The target is a response regulator receiver protein from Acidimicrobiaceae, possibly a single domain of a longer chain.

Target sequence: MARILIATDAPEVRDELVATLADGDYELWGVDEGRRVRRAVAELDPELVVLDAHIGTMGGIACTVDLRLEADAGRLRPTRVLLLLDRRADVFTAKRARVDGFVVRPASPVLIRTAVREVLEGGVFIDHSYQPVLAPVPASSVALGVAGAAAPEELA

Its binding site is mostly helical. Met58, Ile61, Ala62, Val65 and Phe92 provide nonpolar surface, accompanied by charged residues that include Arg35, Arg38, Asp66, Arg87 and Arg96. The binder is a 72-residue miniprotein that meets this site with two helices.

Starting binder sequence: QLSLEEFERELRIFRKLIEIAKENAREKYRIFKEQNPGGADEEEAEEFVEDILEMARRILSYFIKFLEEFFQ

This is the structural model for those sequences.
């Protein structure tokens, strides 16, 4: 049974996550203040932190940076982080803070359950719904569309 | 003692956030140039600048809030 720390100061987010993850084989714990996340991780030693980006000002990304700096210094065991973003504009920052996954809210229960499972299994979860209409697609996707094979993407 | 250690840790977090913001800005500028090879119009340039400024504002707000709490 994996221990999951839910870090949010929004009761509705906490309640949604608890309801979404209640049927999983998880032990769910909570913290409601960003400055307490590092201490909670040190005390609980969770397999995953599900971290609300809104927890405090810049709280989720700053919390992730804090955890990574402590782990790099050898003061904490590395902990997986799934970040809940409220803005697509923060995706690049989340990636650079070295999250193990992110979803952009609002997110379906199925998406959240999938993200949690994949990160606990050691994968990296990327919520592709964050792509803006004008964001670059990978060059390989464009090339696949040009060839006229059963490409999923339209030729430019 | 404890307060000094806490302050130094927050400075390390802040410095790292600044590094991340710089890397983020460089990458977004590269994408912006690729999307506007002939040059951007005023609206596109304003959107690009605002996106970069929003990240900076969030980082400053985080650190200012820490200072307010730490020194009160």
């Amino acid at each position: 049974m994996a221990r999951i720390l839910i870090a949010t100061d929004a009761p509705e987010v906490r309640d949604e996550l608890v309801a979404t993850l209640a049927d999983g084989d998880y032990e769910l714990w909570g913290v409601d203040e960003g400055r307490r996340v590092r201490r909670a991780v040190a005390e609980l030693d969770p397999e995953l932190v599900v971290l609300d980006a809104h927890i405090g000002t810049m709280g989720g990304i700053a919390c992730t940076v804090d955890l990574r700096l402590e782990a790099d210094a050898g003061r904490l065991r590395p902990t997986r982080v799934l970040l809940l973003l409220d803005r697509r504009a923060d995706v690049f920052t989340a990636k650079r803070a070295r999250v193990d996954g992110f979803v952009v809210r609002p997110a379906s229960p199925v998406l959240i359950r999938t993200a949690v499972r994949e990160v606990l299994e050691g994968g990296v979860f990327i919520d592709h719904s964050y792509q803006p209409v004008l964001a670059p697609v990978p060059a390989s996707s464009v090339a696949l569309g040009v060839a006229g094979a059963a490409a999923p993407e339209e030729l430019a | 003692q404890l307060s000094l250690e806490e302050f130094e840790r927050e400075l390390r977090i802040f410095r790292k956030l600044i590094e991340i913001a710089k890397e983020n800005a460089r990458e977004k500028y590269r994408i912006f140039k690729e999307q506007n090879p002939g040059g951007a119009d005023e609206e596109e340039a304003e959107e690009f600048v605002e996106d970069i400024l929003e990240m900076a504002r969030r980082i400053l707000s985080y650190f200012i809030k820490f200072l307010e709490e730490f020194f009160q």

All structures and effects described here are model predictions, untested by experiment. Each mutant is compared with the parent sequence, meaning the best design so far, and every replacement is in the binder.

K16V replaces a first-helix lysine that rests against the target's Val65. The change is predicted to be harmless, and the parent sequence stays. Valine reaches both Val65 and Leu69, but the extra nonpolar contact brings no evident gain.

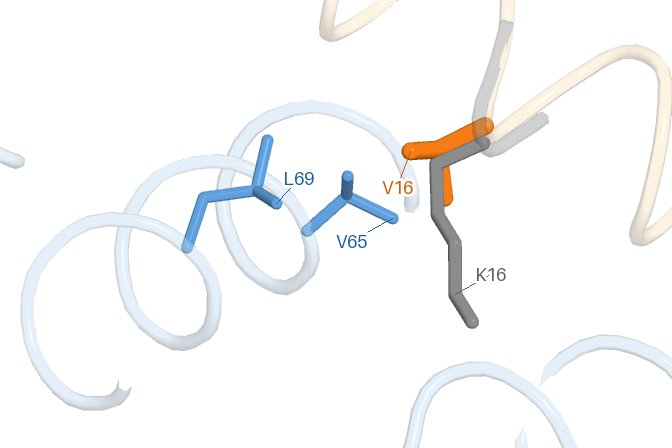
K16V beside Val65 and Leu69, with the old side chain gray, the new one orange and target residues blue. Here and below, any dashes link polar atoms that lie close in one sampled model; the text follows the consensus of the predictions, so the two can differ.

E10M/K16G/E23A/E54A removes a salt bridge to the target's Arg35 and side chains lying against Val65, Arg96 and Arg87, respectively. This mutant is predicted to bind more weakly and is set aside. The binder shifts, Met10 and Ala54 find no steady partner, and Gly16 only grazes Val65, although Ala23 still meets Arg96. Losing acidic groups near target arginines may contribute.

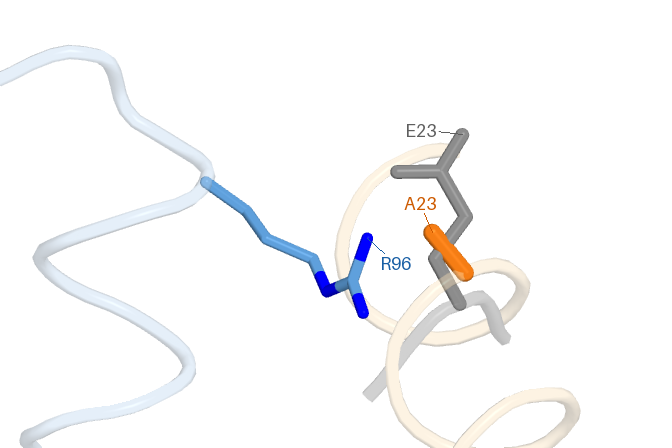
E23A beside the target's Arg96.

R58S/K65Q alters the second helix. Binder Arg58 lies against the target's Met58 and like-charged Arg87 while pairing with Asp90, and Lys65 brushes Thr57. Predicted binding is about unchanged, so neither replacement is kept. In a shifted pose, Ser58 loses these contacts and Gln65 skims Arg35 and Thr57. Relief of repulsion may offset the lost interactions.

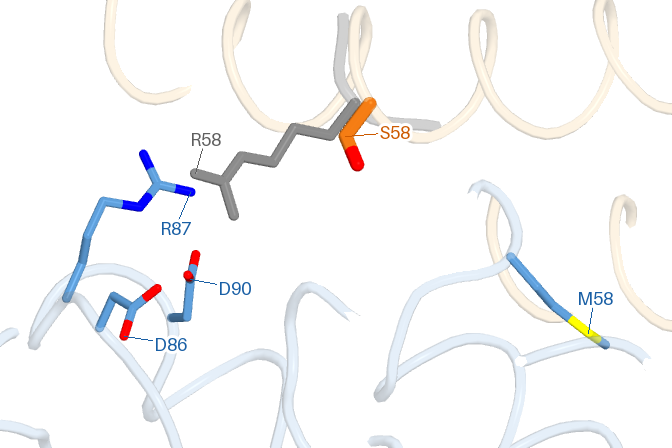
R58S with the target's Met58, Arg87 and Asp90.

E69K reverses the charge of a glutamate paired with the target's Arg35. It is predicted to be harmless, leaving the parent sequence in place. Lysine now puts positive charge near that arginine, so the original salt bridge probably contributes little.

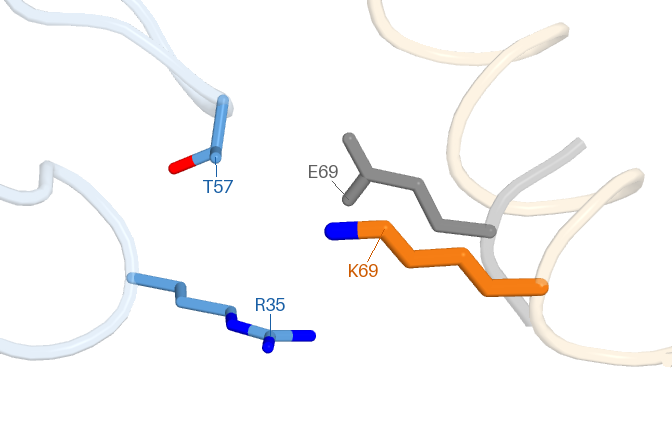
E69K near the target's Arg35 and Thr57.

R58P again replaces the arginine that touches the target's Met58, Arg87 and Asp90. The replacement is predicted to be helpful, and this mutant becomes the parent sequence. Proline retains contact with Met58, the backbone of binder Glu54 hydrogen-bonds to Arg87, and binder Asn24 bonds to Thr93 and Arg96. Proline usually strains a helix, but here it may supply nonpolar contact without charge repulsion, a combination serine lacks.

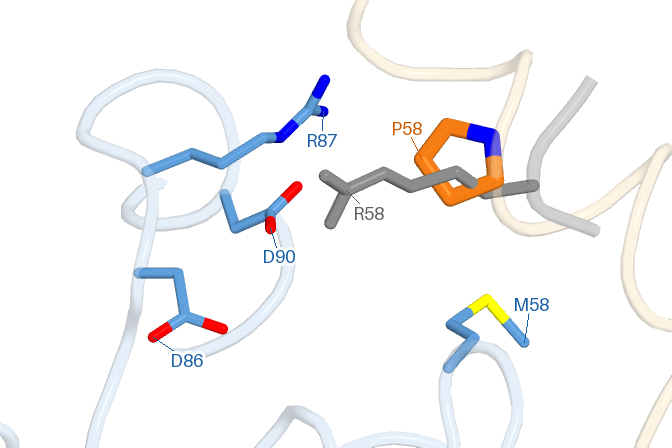
R58P with the target's Met58, Arg87 and Asp90.

In E27W/Y62N/K65N, the outgoing glutamate grazes the target's Arg96, the tyrosine lies against Thr57 and Met58, and the lysine meets Thr57. The combination is predicted to be harmless and is not adopted. The pose shifts, and Trp27 and Asn65 have no lasting partners. Asn62 touches Met58 and hydrogen-bonds to its backbone, perhaps compensating for the missing ring.

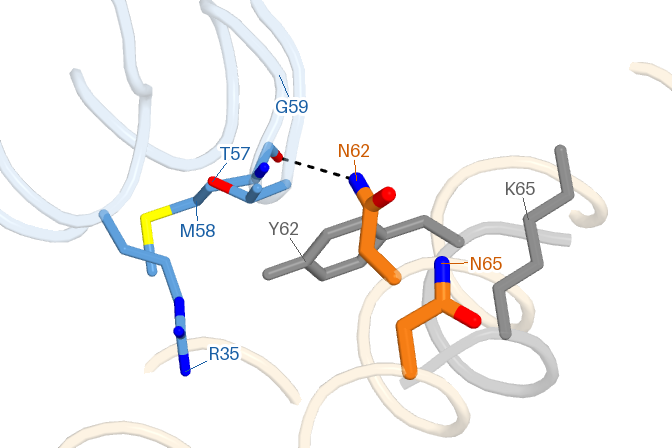
Y62N and K65N near the target's Arg35, Thr57 and Met58.

P58A exchanges the proline resting on the target's Met58 for a residue that favors helices. Weaker binding is predicted, so proline stays. Alanine makes no steady contact, the binder moves, and the Glu54 backbone bond to Arg87 disappears. Proline's advantage thus seems to involve its ring, beyond the mere absence of charge.

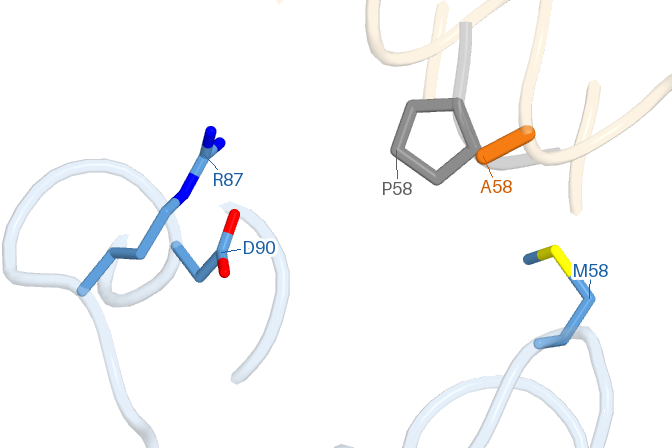
P58A with the target's Met58, Arg87 and Asp90.

E10D/M55W shortens the acid paired with the target's Arg35 and enlarges the side chain touching Phe92. Together they are predicted to be harmful and are dropped. Both contacts survive, but binder Glu54 loses a salt bridge to Arg87 and Lys65 leaves Thr57. Tryptophan's bulk may disturb the fit, though the aspartate could also be responsible.

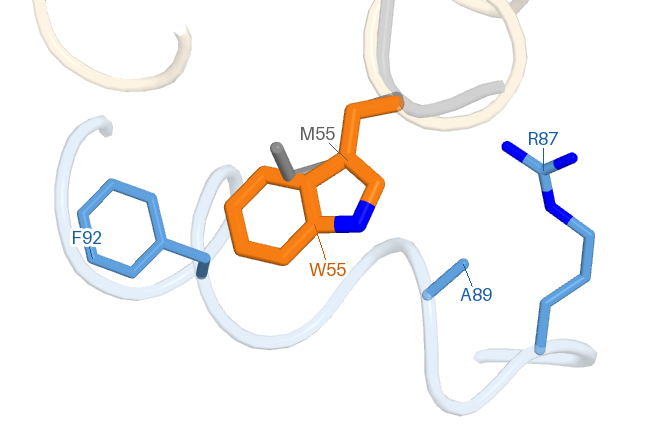
M55W among the target's Arg87, Ala89 and Phe92.

R12F/E23Q replaces an arginine that skims the target's Leu69 and a glutamate salt-bridged to Arg96. No clear change in binding is predicted, and the parent sequence stands. Phe12 settles against Leu69 while Gln23 hydrogen-bonds to Arg96, so added nonpolar contact may balance a weaker polar interaction.

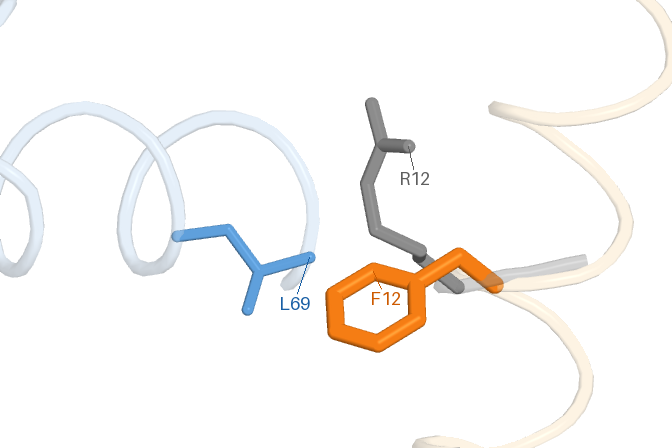
R12F beside the target's Leu69.

K16V/E23D/K28V changes residues that contact the target's Val65, Arg96 and Phe92, respectively. These replacements are predicted to be harmless as a group, and none is retained. Val16 again reaches Val65 and Leu69, Asp23 touches Arg96 without the salt bridge, and Val28 loses contact. Neither lost interaction appears essential.

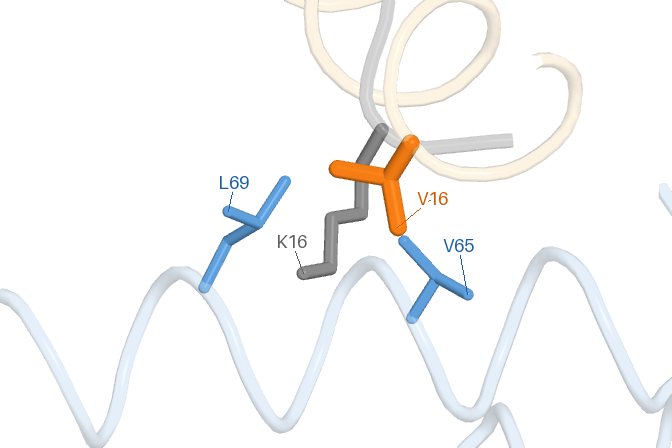
K16V with the target's Val65 and Leu69.

L17N substitutes an amide for the first-helix leucine lying against the target's Met58 and Val65. The mutant is predicted to bind far more weakly and is discarded. No reliable bound arrangement emerges, so its contacts are unknown. A polar group is probably costly to bury against this hydrophobic patch.

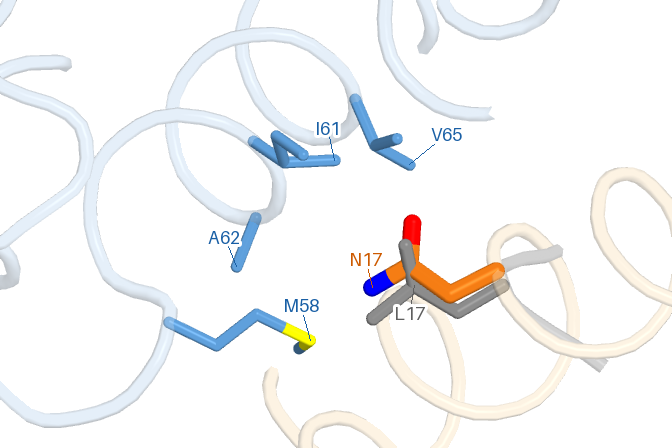
L17N laid onto the parent sequence's pose, with the target's Met58, Ile61, Ala62 and Val65.

R9T/L17F/Y62L replaces an arginine against the target's like-charged Arg38, the leucine on Met58 and Val65, and the tyrosine on Thr57 and Met58. The set is predicted to be very harmful, and the parent sequence remains. The model cannot place this binder with confidence. Phenylalanine may crowd the leucine's site, but the other replacements could share the blame.

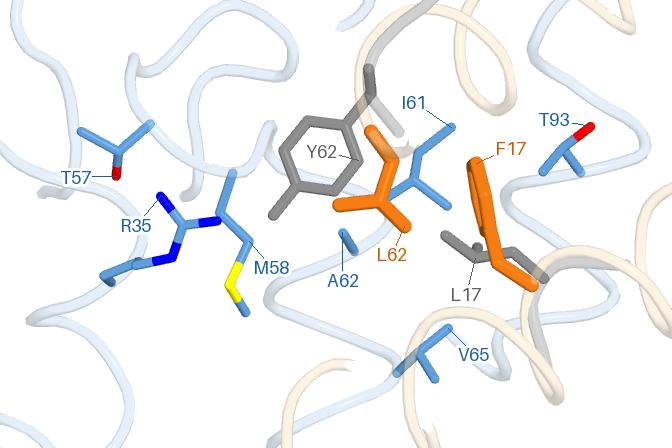
L17F and Y62L near the target's Thr57, Met58, Ala62 and Val65.

K16R/K28Q/M55F changes the lysine on the target's Val65 and the lysine and methionine that both touch Phe92. Much tighter binding is predicted, making this the new parent sequence. As the binder shifts, Arg16 keeps Val65 and hydrogen-bonds to the backbone of Arg96, despite their like charges. Phe55 meets Ile61 and Thr93, Gln28 brushes Ala89, and Glu10 loses its salt bridge to Arg35. The aromatic fit and new hydrogen bond are plausible causes, though neither is isolated.

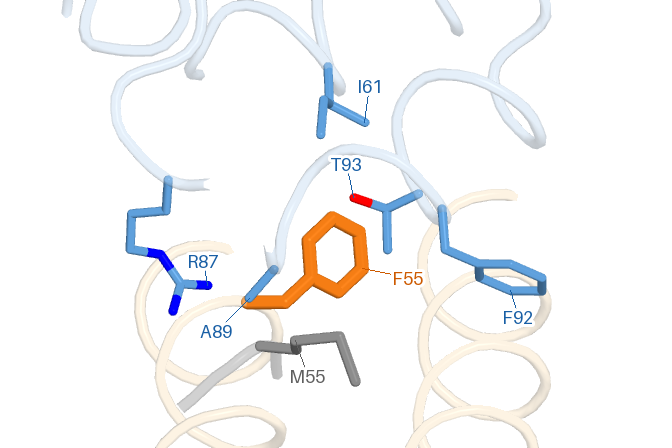
M55F among the target's Ile61, Phe92 and Thr93.

I13V/E27Y/E50D/D51N spans both helices. Ile13 touches the target's Met58 and Asp66, Glu27 meets Phe92, Glu50 has no steady partner, and Asp51 grazes Arg87 and Ala89. The mutant is predicted to bind more tightly, and all its replacements carry forward. Val13 keeps Asp66, Tyr27 lies against Phe92, Asp50 skims Arg87, and Asn51 rests on Ala89. Placing aromatic and neutral groups against nonpolar residues may suit this surface better than placing acids there.

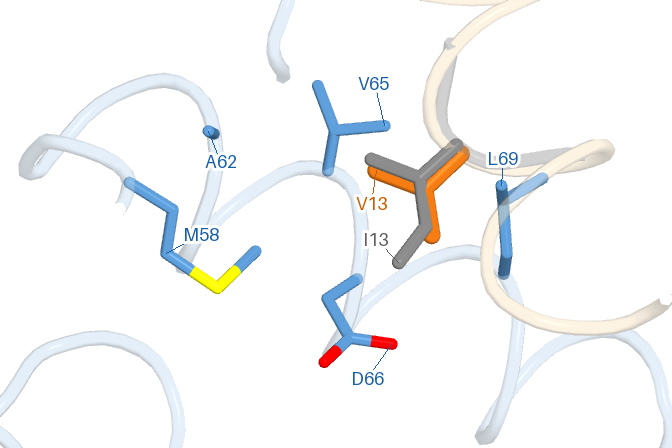
I13V with the target's Met58, Val65 and Asp66.

R57G/F66V replaces second-helix residues that have no steady contact with the target in the parent sequence. The pair is predicted to be helpful and is adopted. Neither new residue engages the target either, so the contacts do not explain the gain.

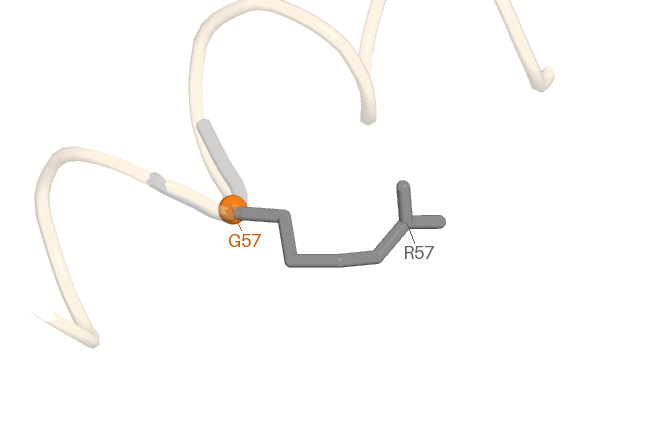
R57G with the earlier binder laid onto the new pose and no target residue close enough to draw.

E10R reverses the charge of a glutamate that now only brushes the target's Arg35. It is predicted to be harmful, so glutamate stays. Arg10 approaches the target's Arg38, and although binder Glu6 gains a salt bridge there, Arg9 loses its contact with that residue and Tyr62 leaves Thr57. Repulsion near these arginines is a likely cause.

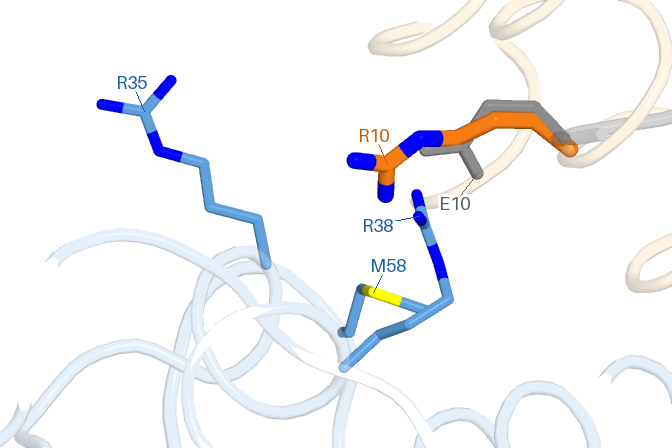
E10R near the target's Arg35, Arg38 and Met58.

The best design overall is the mutant completed by R57G/F66V. It is predicted to bind far more tightly than the starting binder, with a confidently modelled interface.

Final binder sequence: QLSLEEFERELRVFRRLIEIAKENARYQYRIFKEQNPGGADEEEAEEFVDNILEFAGPILSYFIKVLEEFFQ

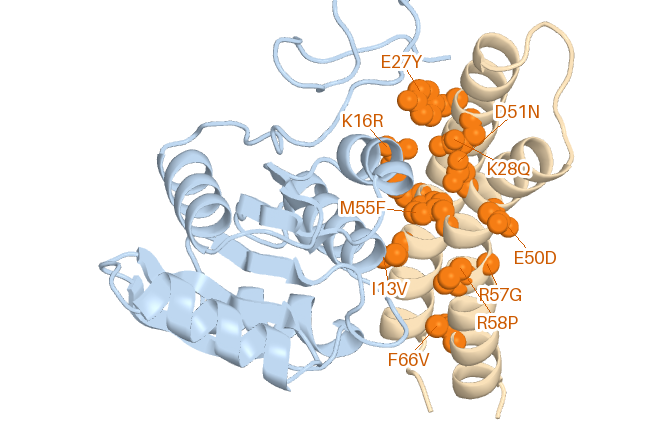
The final complex, with the target pale blue, the binder pale orange and side chains that differ from the start as orange spheres.

Against this target, the predictions favor a nonpolar center. Binder Leu17 covers Ala62 and Val65, Ile20 lies against Thr93, Arg96 and Ala97, and proline is preferred at position 58 to arginine or alanine. They also favor designs with Phe55 on Ile61 and Thr93, Tyr27 on Phe92, and Arg16 reaching the Arg96 backbone, although each arrived alongside other replacements.

Around this center, binder Glu23 and Glu69 pair with Arg96 and Arg35, and Tyr62 meets Arg35, Thr57 and Met58, yet each position has tolerated a replacement. The clearest choices to avoid are polar asparagine at position 17 and positive arginine at position 10, where the predictions favor glutamate. Phenylalanine at 17 and tryptophan at 55 also warrant caution, though the evidence against them comes only from combined replacements.